Engineer: The target is a DUF1176 domain-containing protein from Klebsiella pneumoniae: VWLEAGGKSANIVFADCSERMTNSHCSLDPFRREIRVTALTDDKVLLMTSCESGAYNTVWLAWLVSRQRPYVARQVRLTLPFQPPGEAPREIELINASYDDRRHELVTLDKGRGAGDCGIQTRWRFDGQRFSLSRYAQQPTCDNWQGPDAWPTLWITR

The starting design is a 91-residue minibinder: MSEEEKRKEDRERLIRFIDELMEIAKSDPGKEGLAKILRRVSISGGHDWWIVKKENYEKYKKLLSELIELAKKGASPEEIIKKLKEIKALI

In silico complex, binder last:
Amino acid sequence: VWLEAGGKSANIVFADCSERMTNSHCSLDPFRREIRVTALTDDKVLLMTSCESGAYNTVWLAWLVSRQRPYVARQVRLTLPFQPPGEAPREIELINASYDDRRHELVTLDKGRGAGDCGIQTRWRFDGQRFSLSRYAQQPTCDNWQGPDAWPTLWITR
Amino acid sequence: MSEEEKRKEDRERLIRFIDELMEIAKSDPGKEGLAKILRRVSISGGHDWWIVKKENYEKYKKLLSELIELAKKGASPEEIIKKLKEIKALI
Repeated sequence: VWLEAGGKSANIVFADCSERMTNSHCSLDPFRREIRVTALTDDKVLLMTSCESGAYNTVWLAWLVSRQRPYVARQVRLTLPFQPPGEAPREIELINASYDDRRHELVTLDKGRGAGDCGIQTRWRFDGQRFSLSRYAQQPTCDNWQGPDAWPTLWITR
Repeated sequence: MSEEEKRKEDRERLIRFIDELMEIAKSDPGKEGLAKILRRVSISGGHDWWIVKKENYEKYKKLLSELIELAKKGASPEEIIKKLKEIKALI
């Protein structure tokens, strides 16, 4: 994958790379696909594209892309640092994924219903090279009309 | 945005979702199309009963479960579309 640092060059290469990276595994119609590019650091860009959709959740794919030659891209995979005894580590999907610039966190929100007042939110802090889980919150009941910030925290780091 | 506007938008989104599933059943009949329908429902297709009329909540949930079972059993496009129309009528 080729990416050249700089405004216009980055936008052009991004469009080509995004299409190539997503088409083999995505079923979302082209007119519903979104592409987002976020500069994480001087060295790294987060490339995200919407890939599949249900009624109120959208599954995204994300790539961590080097901004310097050779412009290497690695798919972002989010593995929980905990699992039930005897089970393999759990990789989660990037449902309703977004990037929180202020906190430097990749955020996922697996809504339990369209109102978004139940489900699972995860937050993953970027340290310059990789994403690590910073918060896992869950509200299993869909009757409280409160967003993810108010949900019980089940796992957190500083 | 007012609560009424959000509810209208959410209803329209759900109706569009059901219509999209019917289009899959028509244009891609067979195991691959049914797998796409099941995948789309698994991503989200559950607790939107604040949009569905209250008296229809339990019927909506039952019809959705029946759709899932029909798709798993490899039901015909006609059966799938009929079920989707029944679900849509409750929205």

Where do they meet?

Analyst: The site centres on target Glu52 to Asn57, where a loop joins strand segments. Target Arg32, Val59 and Glu93 also belong to it, as do loops bearing Gly112 to Ala115, Cys142 and Trp145. All structures and binding effects here come from prediction, not laboratory measurement.

Engineer: Each step changes the parent, the best binder so far. What does p.Ile43Ser do in helix 2?

Analyst: It brings a large predicted loss. Ile43 rests against target Glu52, Ser53, Gly54, Asn57 and Val59. Serine is probably too small and polar to cover that patch, and no reliable complex emerges.

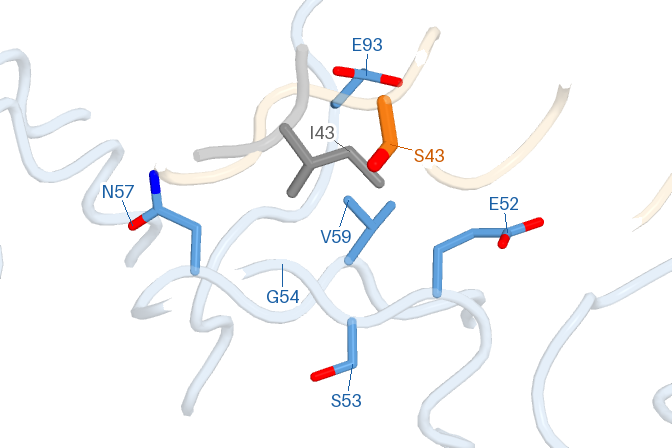
Close-up of p.Ile43Ser, with the old side chain gray, the new one orange and target residues, including Glu52, Asn57 and Val59, blue. These views use one predicted model apiece and draw its polar contacts as dashes; the text counts only contacts that most of the models share.

Engineer: And p.Ile43Arg?

Analyst: Computed binding goes down sharply, and the binder's placement becomes uncertain. Arginine offers length and a charge opposite to target Glu52, yet the patch seems to need compact, nonpolar bulk.

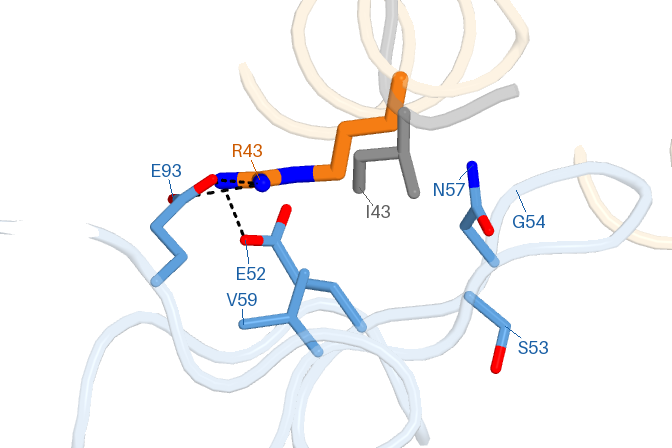
The change p.Ile43Arg beside target Glu52, Val59 and Glu93.

Engineer: What about p.Asp48Tyr, in the loop after helix 2?

Analyst: The modelled interface deteriorates greatly. Asp48 touches target Tyr56 and hydrogen-bonds to the Gly114 backbone. A bulky ring may be unable to reproduce that bond, though there is no dependable structure to inspect.

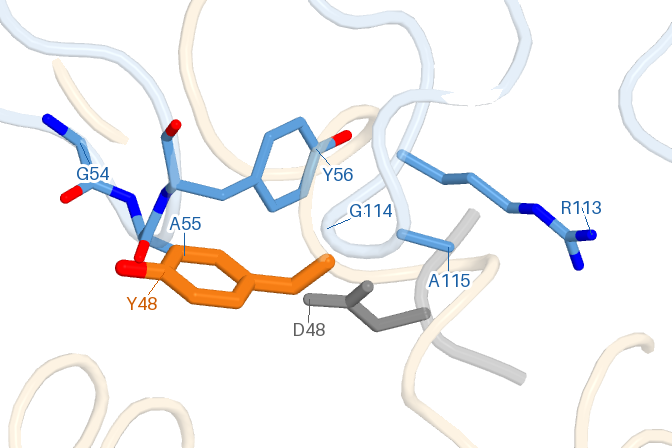
The p.Asp48Tyr variant laid onto the parent's pose, near target Tyr56 and Gly114.

Engineer: How does p.Asp48Trp fare?

Analyst: It is predicted to impair binding. Tryptophan finds no lasting partner, giving up the contacts with target Tyr56 and Gly114. Binder Ser44 gains packing against target Ala55, apparently too little to compensate.

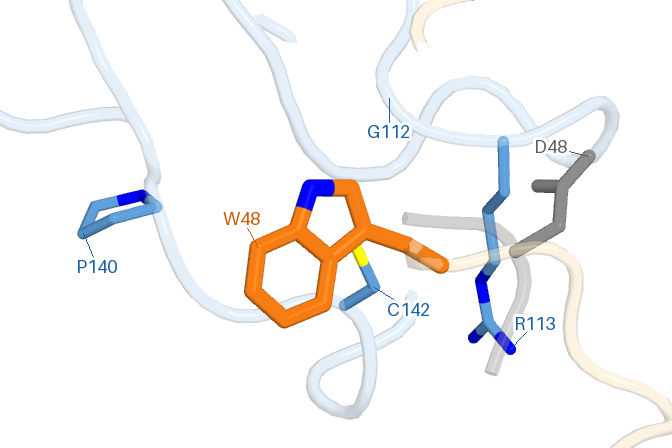
The change p.Asp48Trp, with the parent laid onto the new pose, near target Arg113 and Cys142.

Engineer: And p.Ser44Met, in the same loop?

Analyst: The predicted loss is large, with no trustworthy docking. Ser44 hydrogen-bonds to the backbone of target Ala55, Tyr56 and Asn57. Methionine has no hydroxyl to do that and may also crowd the loop.

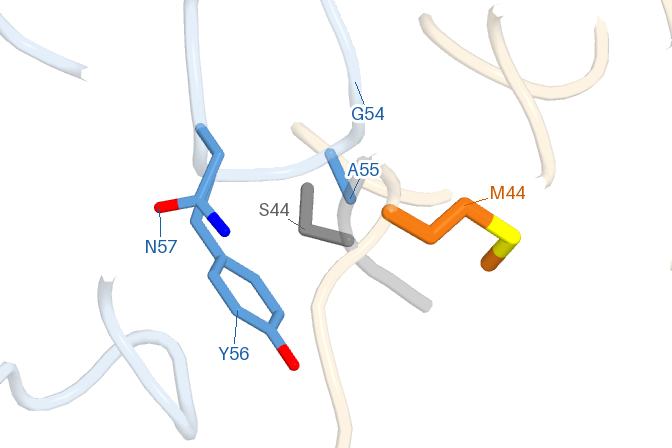
The change p.Ser44Met beside target Gly54 to Asn57.

Engineer: What happens with p.Arg13Val in helix 1?

Analyst: The modelled interface improves, and this becomes the parent. Arg13 lies against target Ala55, whereas valine meets Tyr56. Binder Asp10 also gains contact with that tyrosine, and binder Lys6 with target Trp145, while binder Ser44 and Trp50 lose some packing. A short nonpolar side chain may let the helix settle better.

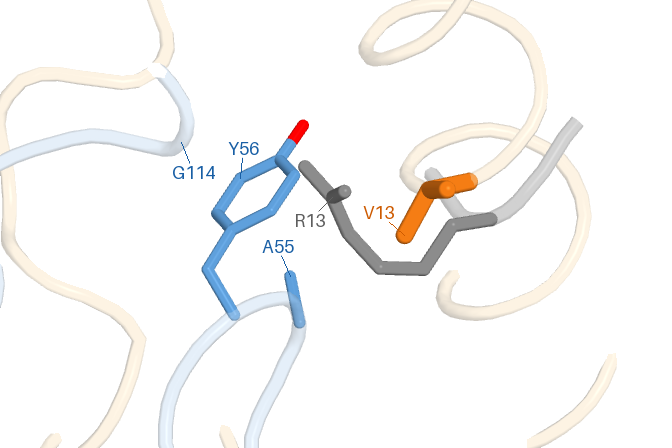
The change p.Arg13Val beside target Ala55, Tyr56 and Gly114.

Engineer: Back in the loop, p.Trp50Gln?

Analyst: Computed binding goes down steeply. In this parent, Trp50 leans on target Arg113, while glutamine only grazes Arg113 and Cys142. Binder Asp10 and Val13 also lose target Tyr56, suggesting that the broad ring helps position the whole binder.

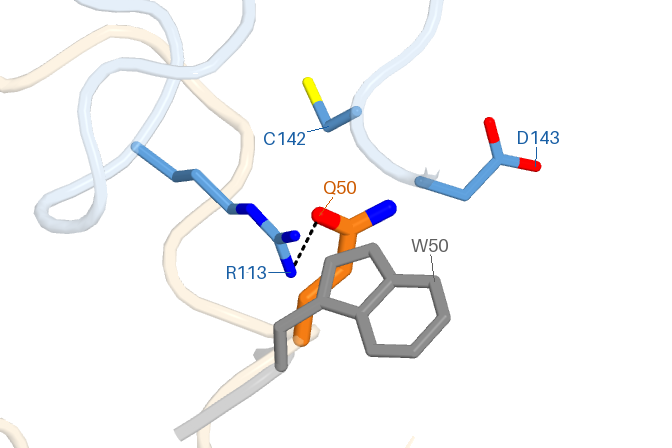
The change p.Trp50Gln beside target Arg113 and Cys142.

Engineer: What about p.Ser44Asn?

Analyst: It gives a predicted gain and is carried forward. Asparagine keeps the hydrogen bond to the target Ala55 backbone, and packing shifts from target Gly54 and Ala55 to Tyr56. Binder Gly45 and Asp48 gain hydrogen bonds to that tyrosine, while binder Asp10 leaves it and Val13 moves to target Ala55. The loop's closer hold on the tyrosine may explain the gain.

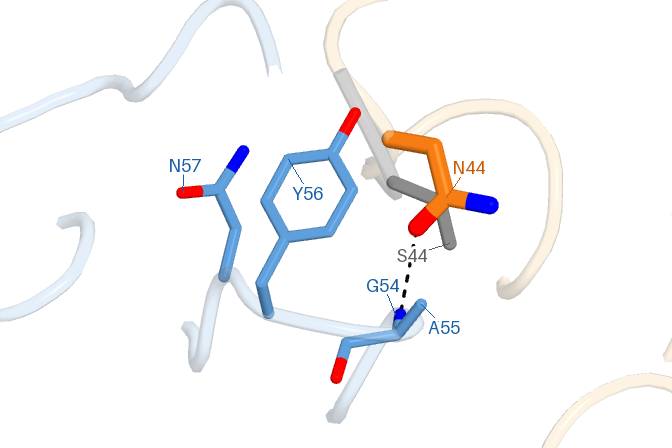
The change p.Ser44Asn beside target Ala55 and Tyr56.

Engineer: Then p.Asn44Val?

Analyst: The modelled interface deteriorates badly, leaving no credible arrangement. Valine is similar in size, but its side chain cannot hydrogen-bond to target Ala55, which is the likely problem.

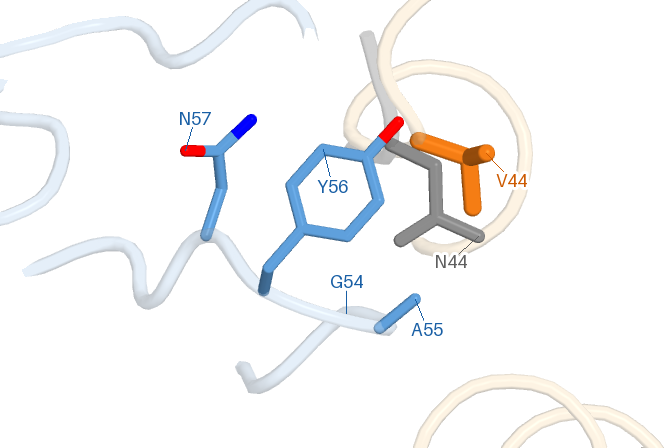
The change p.Asn44Val beside target Gly54 to Asn57.

Engineer: How about p.Phe17Gln in helix 1?

Analyst: That is predicted to impair binding severely, and the binder has no assured position. Phe17 covers target Gly54 and Ala55. Such small residues expose a surface that probably suits a flat ring better than a flexible amide.

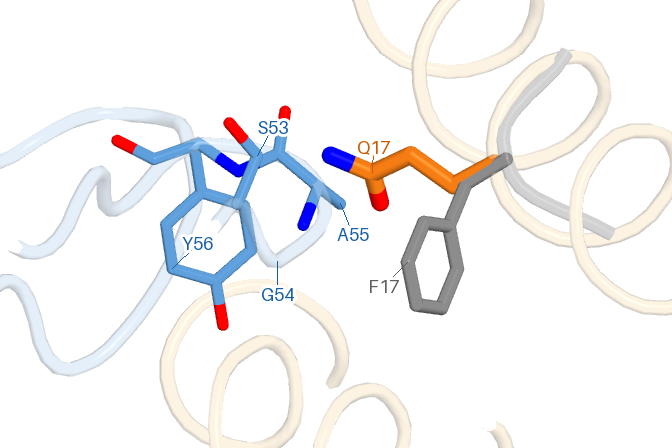
The p.Phe17Gln variant laid onto the parent's pose, near target Gly54 and Ala55.

Engineer: And p.Lys6Gly, earlier in that helix?

Analyst: Computed binding is about level, so the parent stays. Lys6 hydrogen-bonds to the target Gly114 backbone and touches target Ala115 and Trp145. Glycine keeps none of this, so those contacts appear dispensable.

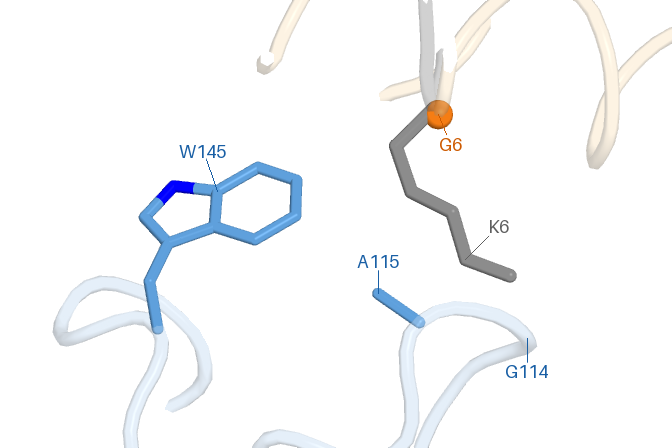
The change p.Lys6Gly beside target Gly114, Ala115 and Trp145.

Engineer: What does p.Trp50Pro do?

Analyst: It causes a large predicted loss. Trp50 now contacts target Arg113 and Trp145, whereas proline contacts Arg113 and Cys142. Binder Lys6 also loses target Gly114 and Trp145. New salt bridges from helix 1 to target Arg113 and Asp117 apparently cannot make up for the aromatic ring.

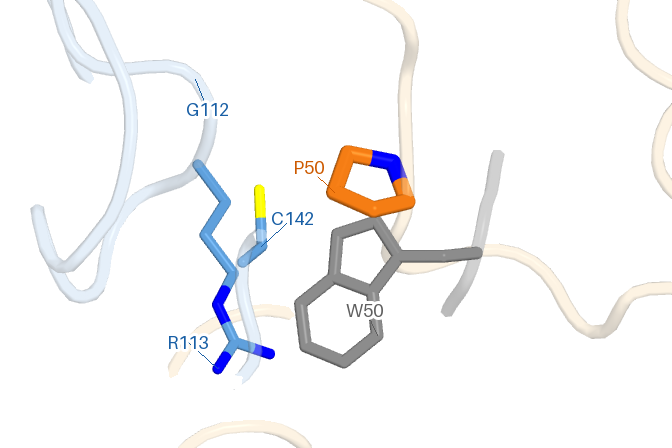
The change p.Trp50Pro, with the parent laid onto the new pose, near target Arg113 and Cys142.

Engineer: And p.Asp48Ser?

Analyst: Computed binding goes far down. The Asp48 side chain touches and hydrogen-bonds to target Tyr56, while serine bonds to it only through its backbone. Binder His47 loses its backbone bond to target Gly112, and helix 1 contacts rearrange. Taken with the aromatic replacements, this suggests that aspartate's size and charge both matter.

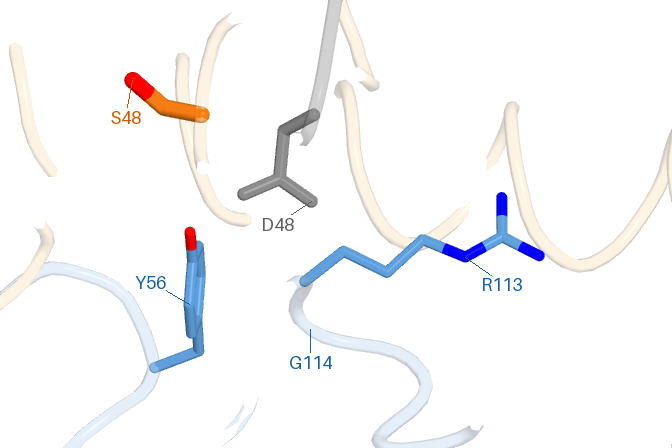
The change p.Asp48Ser beside target Tyr56, Arg113 and Gly114.

Engineer: What about p.Asn44Ala?

Analyst: A large predicted loss follows, without a convincing complex. Like methionine and valine, alanine lacks the polar group that serine and asparagine offer target Ala55. Since alanine is small, crowding is unlikely to be the shared cause.

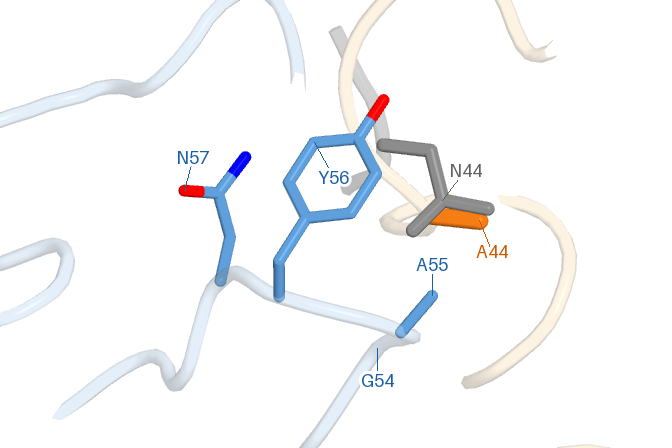
The change p.Asn44Ala beside target Ala55 and Tyr56.

Engineer: Near the start of helix 1, p.Glu3Lys?

Analyst: Computed binding goes up, making this the parent. Both side chains lie against target Trp145, so the contacts do not explain the gain. A positive charge can interact favorably with an aromatic ring, but that is conjecture here.

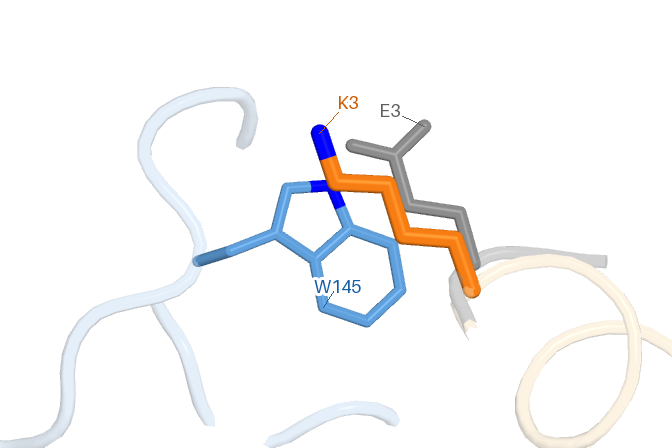
The change p.Glu3Lys beside target Trp145.

Engineer: How does p.Gly46Thr fare in the loop?

Analyst: Predicted binding is essentially unchanged, and the parent stays. Glycine merely brushes target Tyr56 and Gly112, while threonine forms a backbone hydrogen bond with Gly112. Binder Asn44 gains packing on target Ala55, but binder His47 loses it on target Gly112, so the effects may cancel.

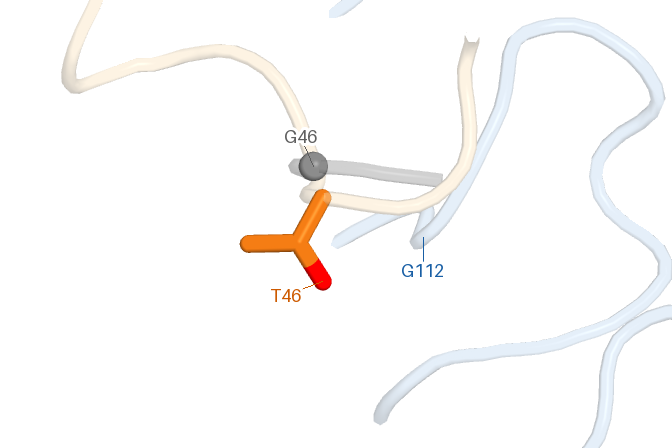
The change p.Gly46Thr beside target Gly112.

Engineer: And p.Arg39Pro in helix 2?

Analyst: The modelled interface deteriorates drastically, with no reliable placement. Arg39 forms salt bridges with target Glu52 and Glu93. Proline removes the charge and may distort the helix, and this step cannot separate those effects.

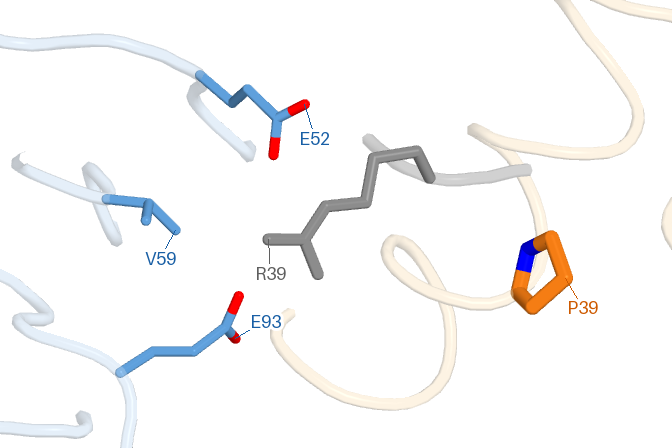
The p.Arg39Pro variant laid onto the parent's pose, near target Glu52 and Glu93.

Engineer: What about p.Asp10Gln in helix 1?

Analyst: Computed binding holds roughly steady, so the change is not kept. Glutamine still touches target Gly114 but drops aspartate's hydrogen bond to the target Ala115 backbone, which seems to matter little.

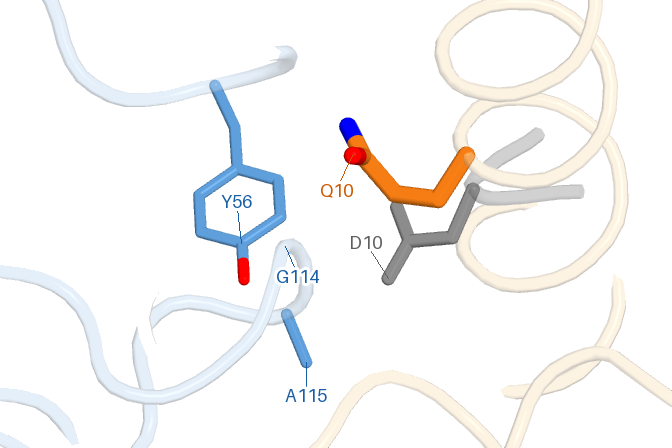
The change p.Asp10Gln beside target Tyr56, Gly114 and Ala115.

Engineer: Which design is best overall?

Analyst: It carries p.Glu3Lys + p.Arg13Val + p.Ser44Asn, with a confidently modelled interface and a large predicted gain over the start: MSKEEKRKEDREVLIRFIDELMEIAKSDPGKEGLAKILRRVSINGGHDWWIVKKENYEKYKKLLSELIELAKKGASPEEIIKKLKEIKALI

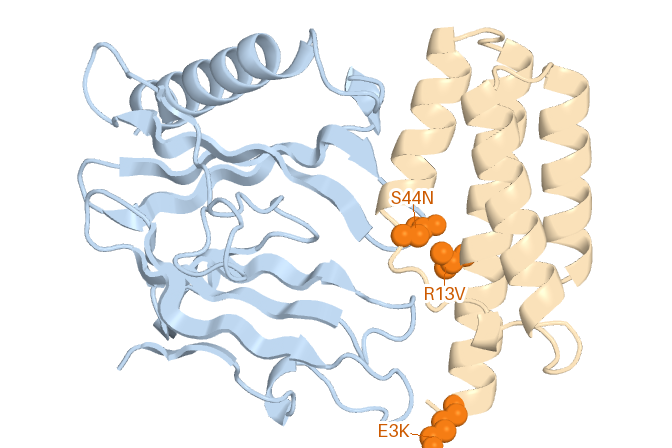
The whole final complex, target pale blue and binder pale orange, with side chains that differ from the start as orange spheres.

Engineer: So what does this target want from a binder?

Analyst: The predictions favor nonpolar cover around target Gly54, supplied by binder Ile43 and Phe17. In the binder loop, they favor a side chain at 44 that hydrogen-bonds to the target Ala55 backbone, preferably asparagine, along with Asp48 against target Tyr56 and Trp50 against target Arg113 and Trp145. Binder Arg39 appears suited to target Glu52 and Glu93, though proline is its only comparison.

In binder helix 1, they prefer valine to arginine at 13 and lysine to glutamate at 3. Binder positions 6, 10 and 46 each tolerate the one replacement tried. The predictions argue against polar replacements at 17 and 43, nonpolar ones at 44, aromatics or serine at 48, proline at 39, and losing the aromatic ring at 50.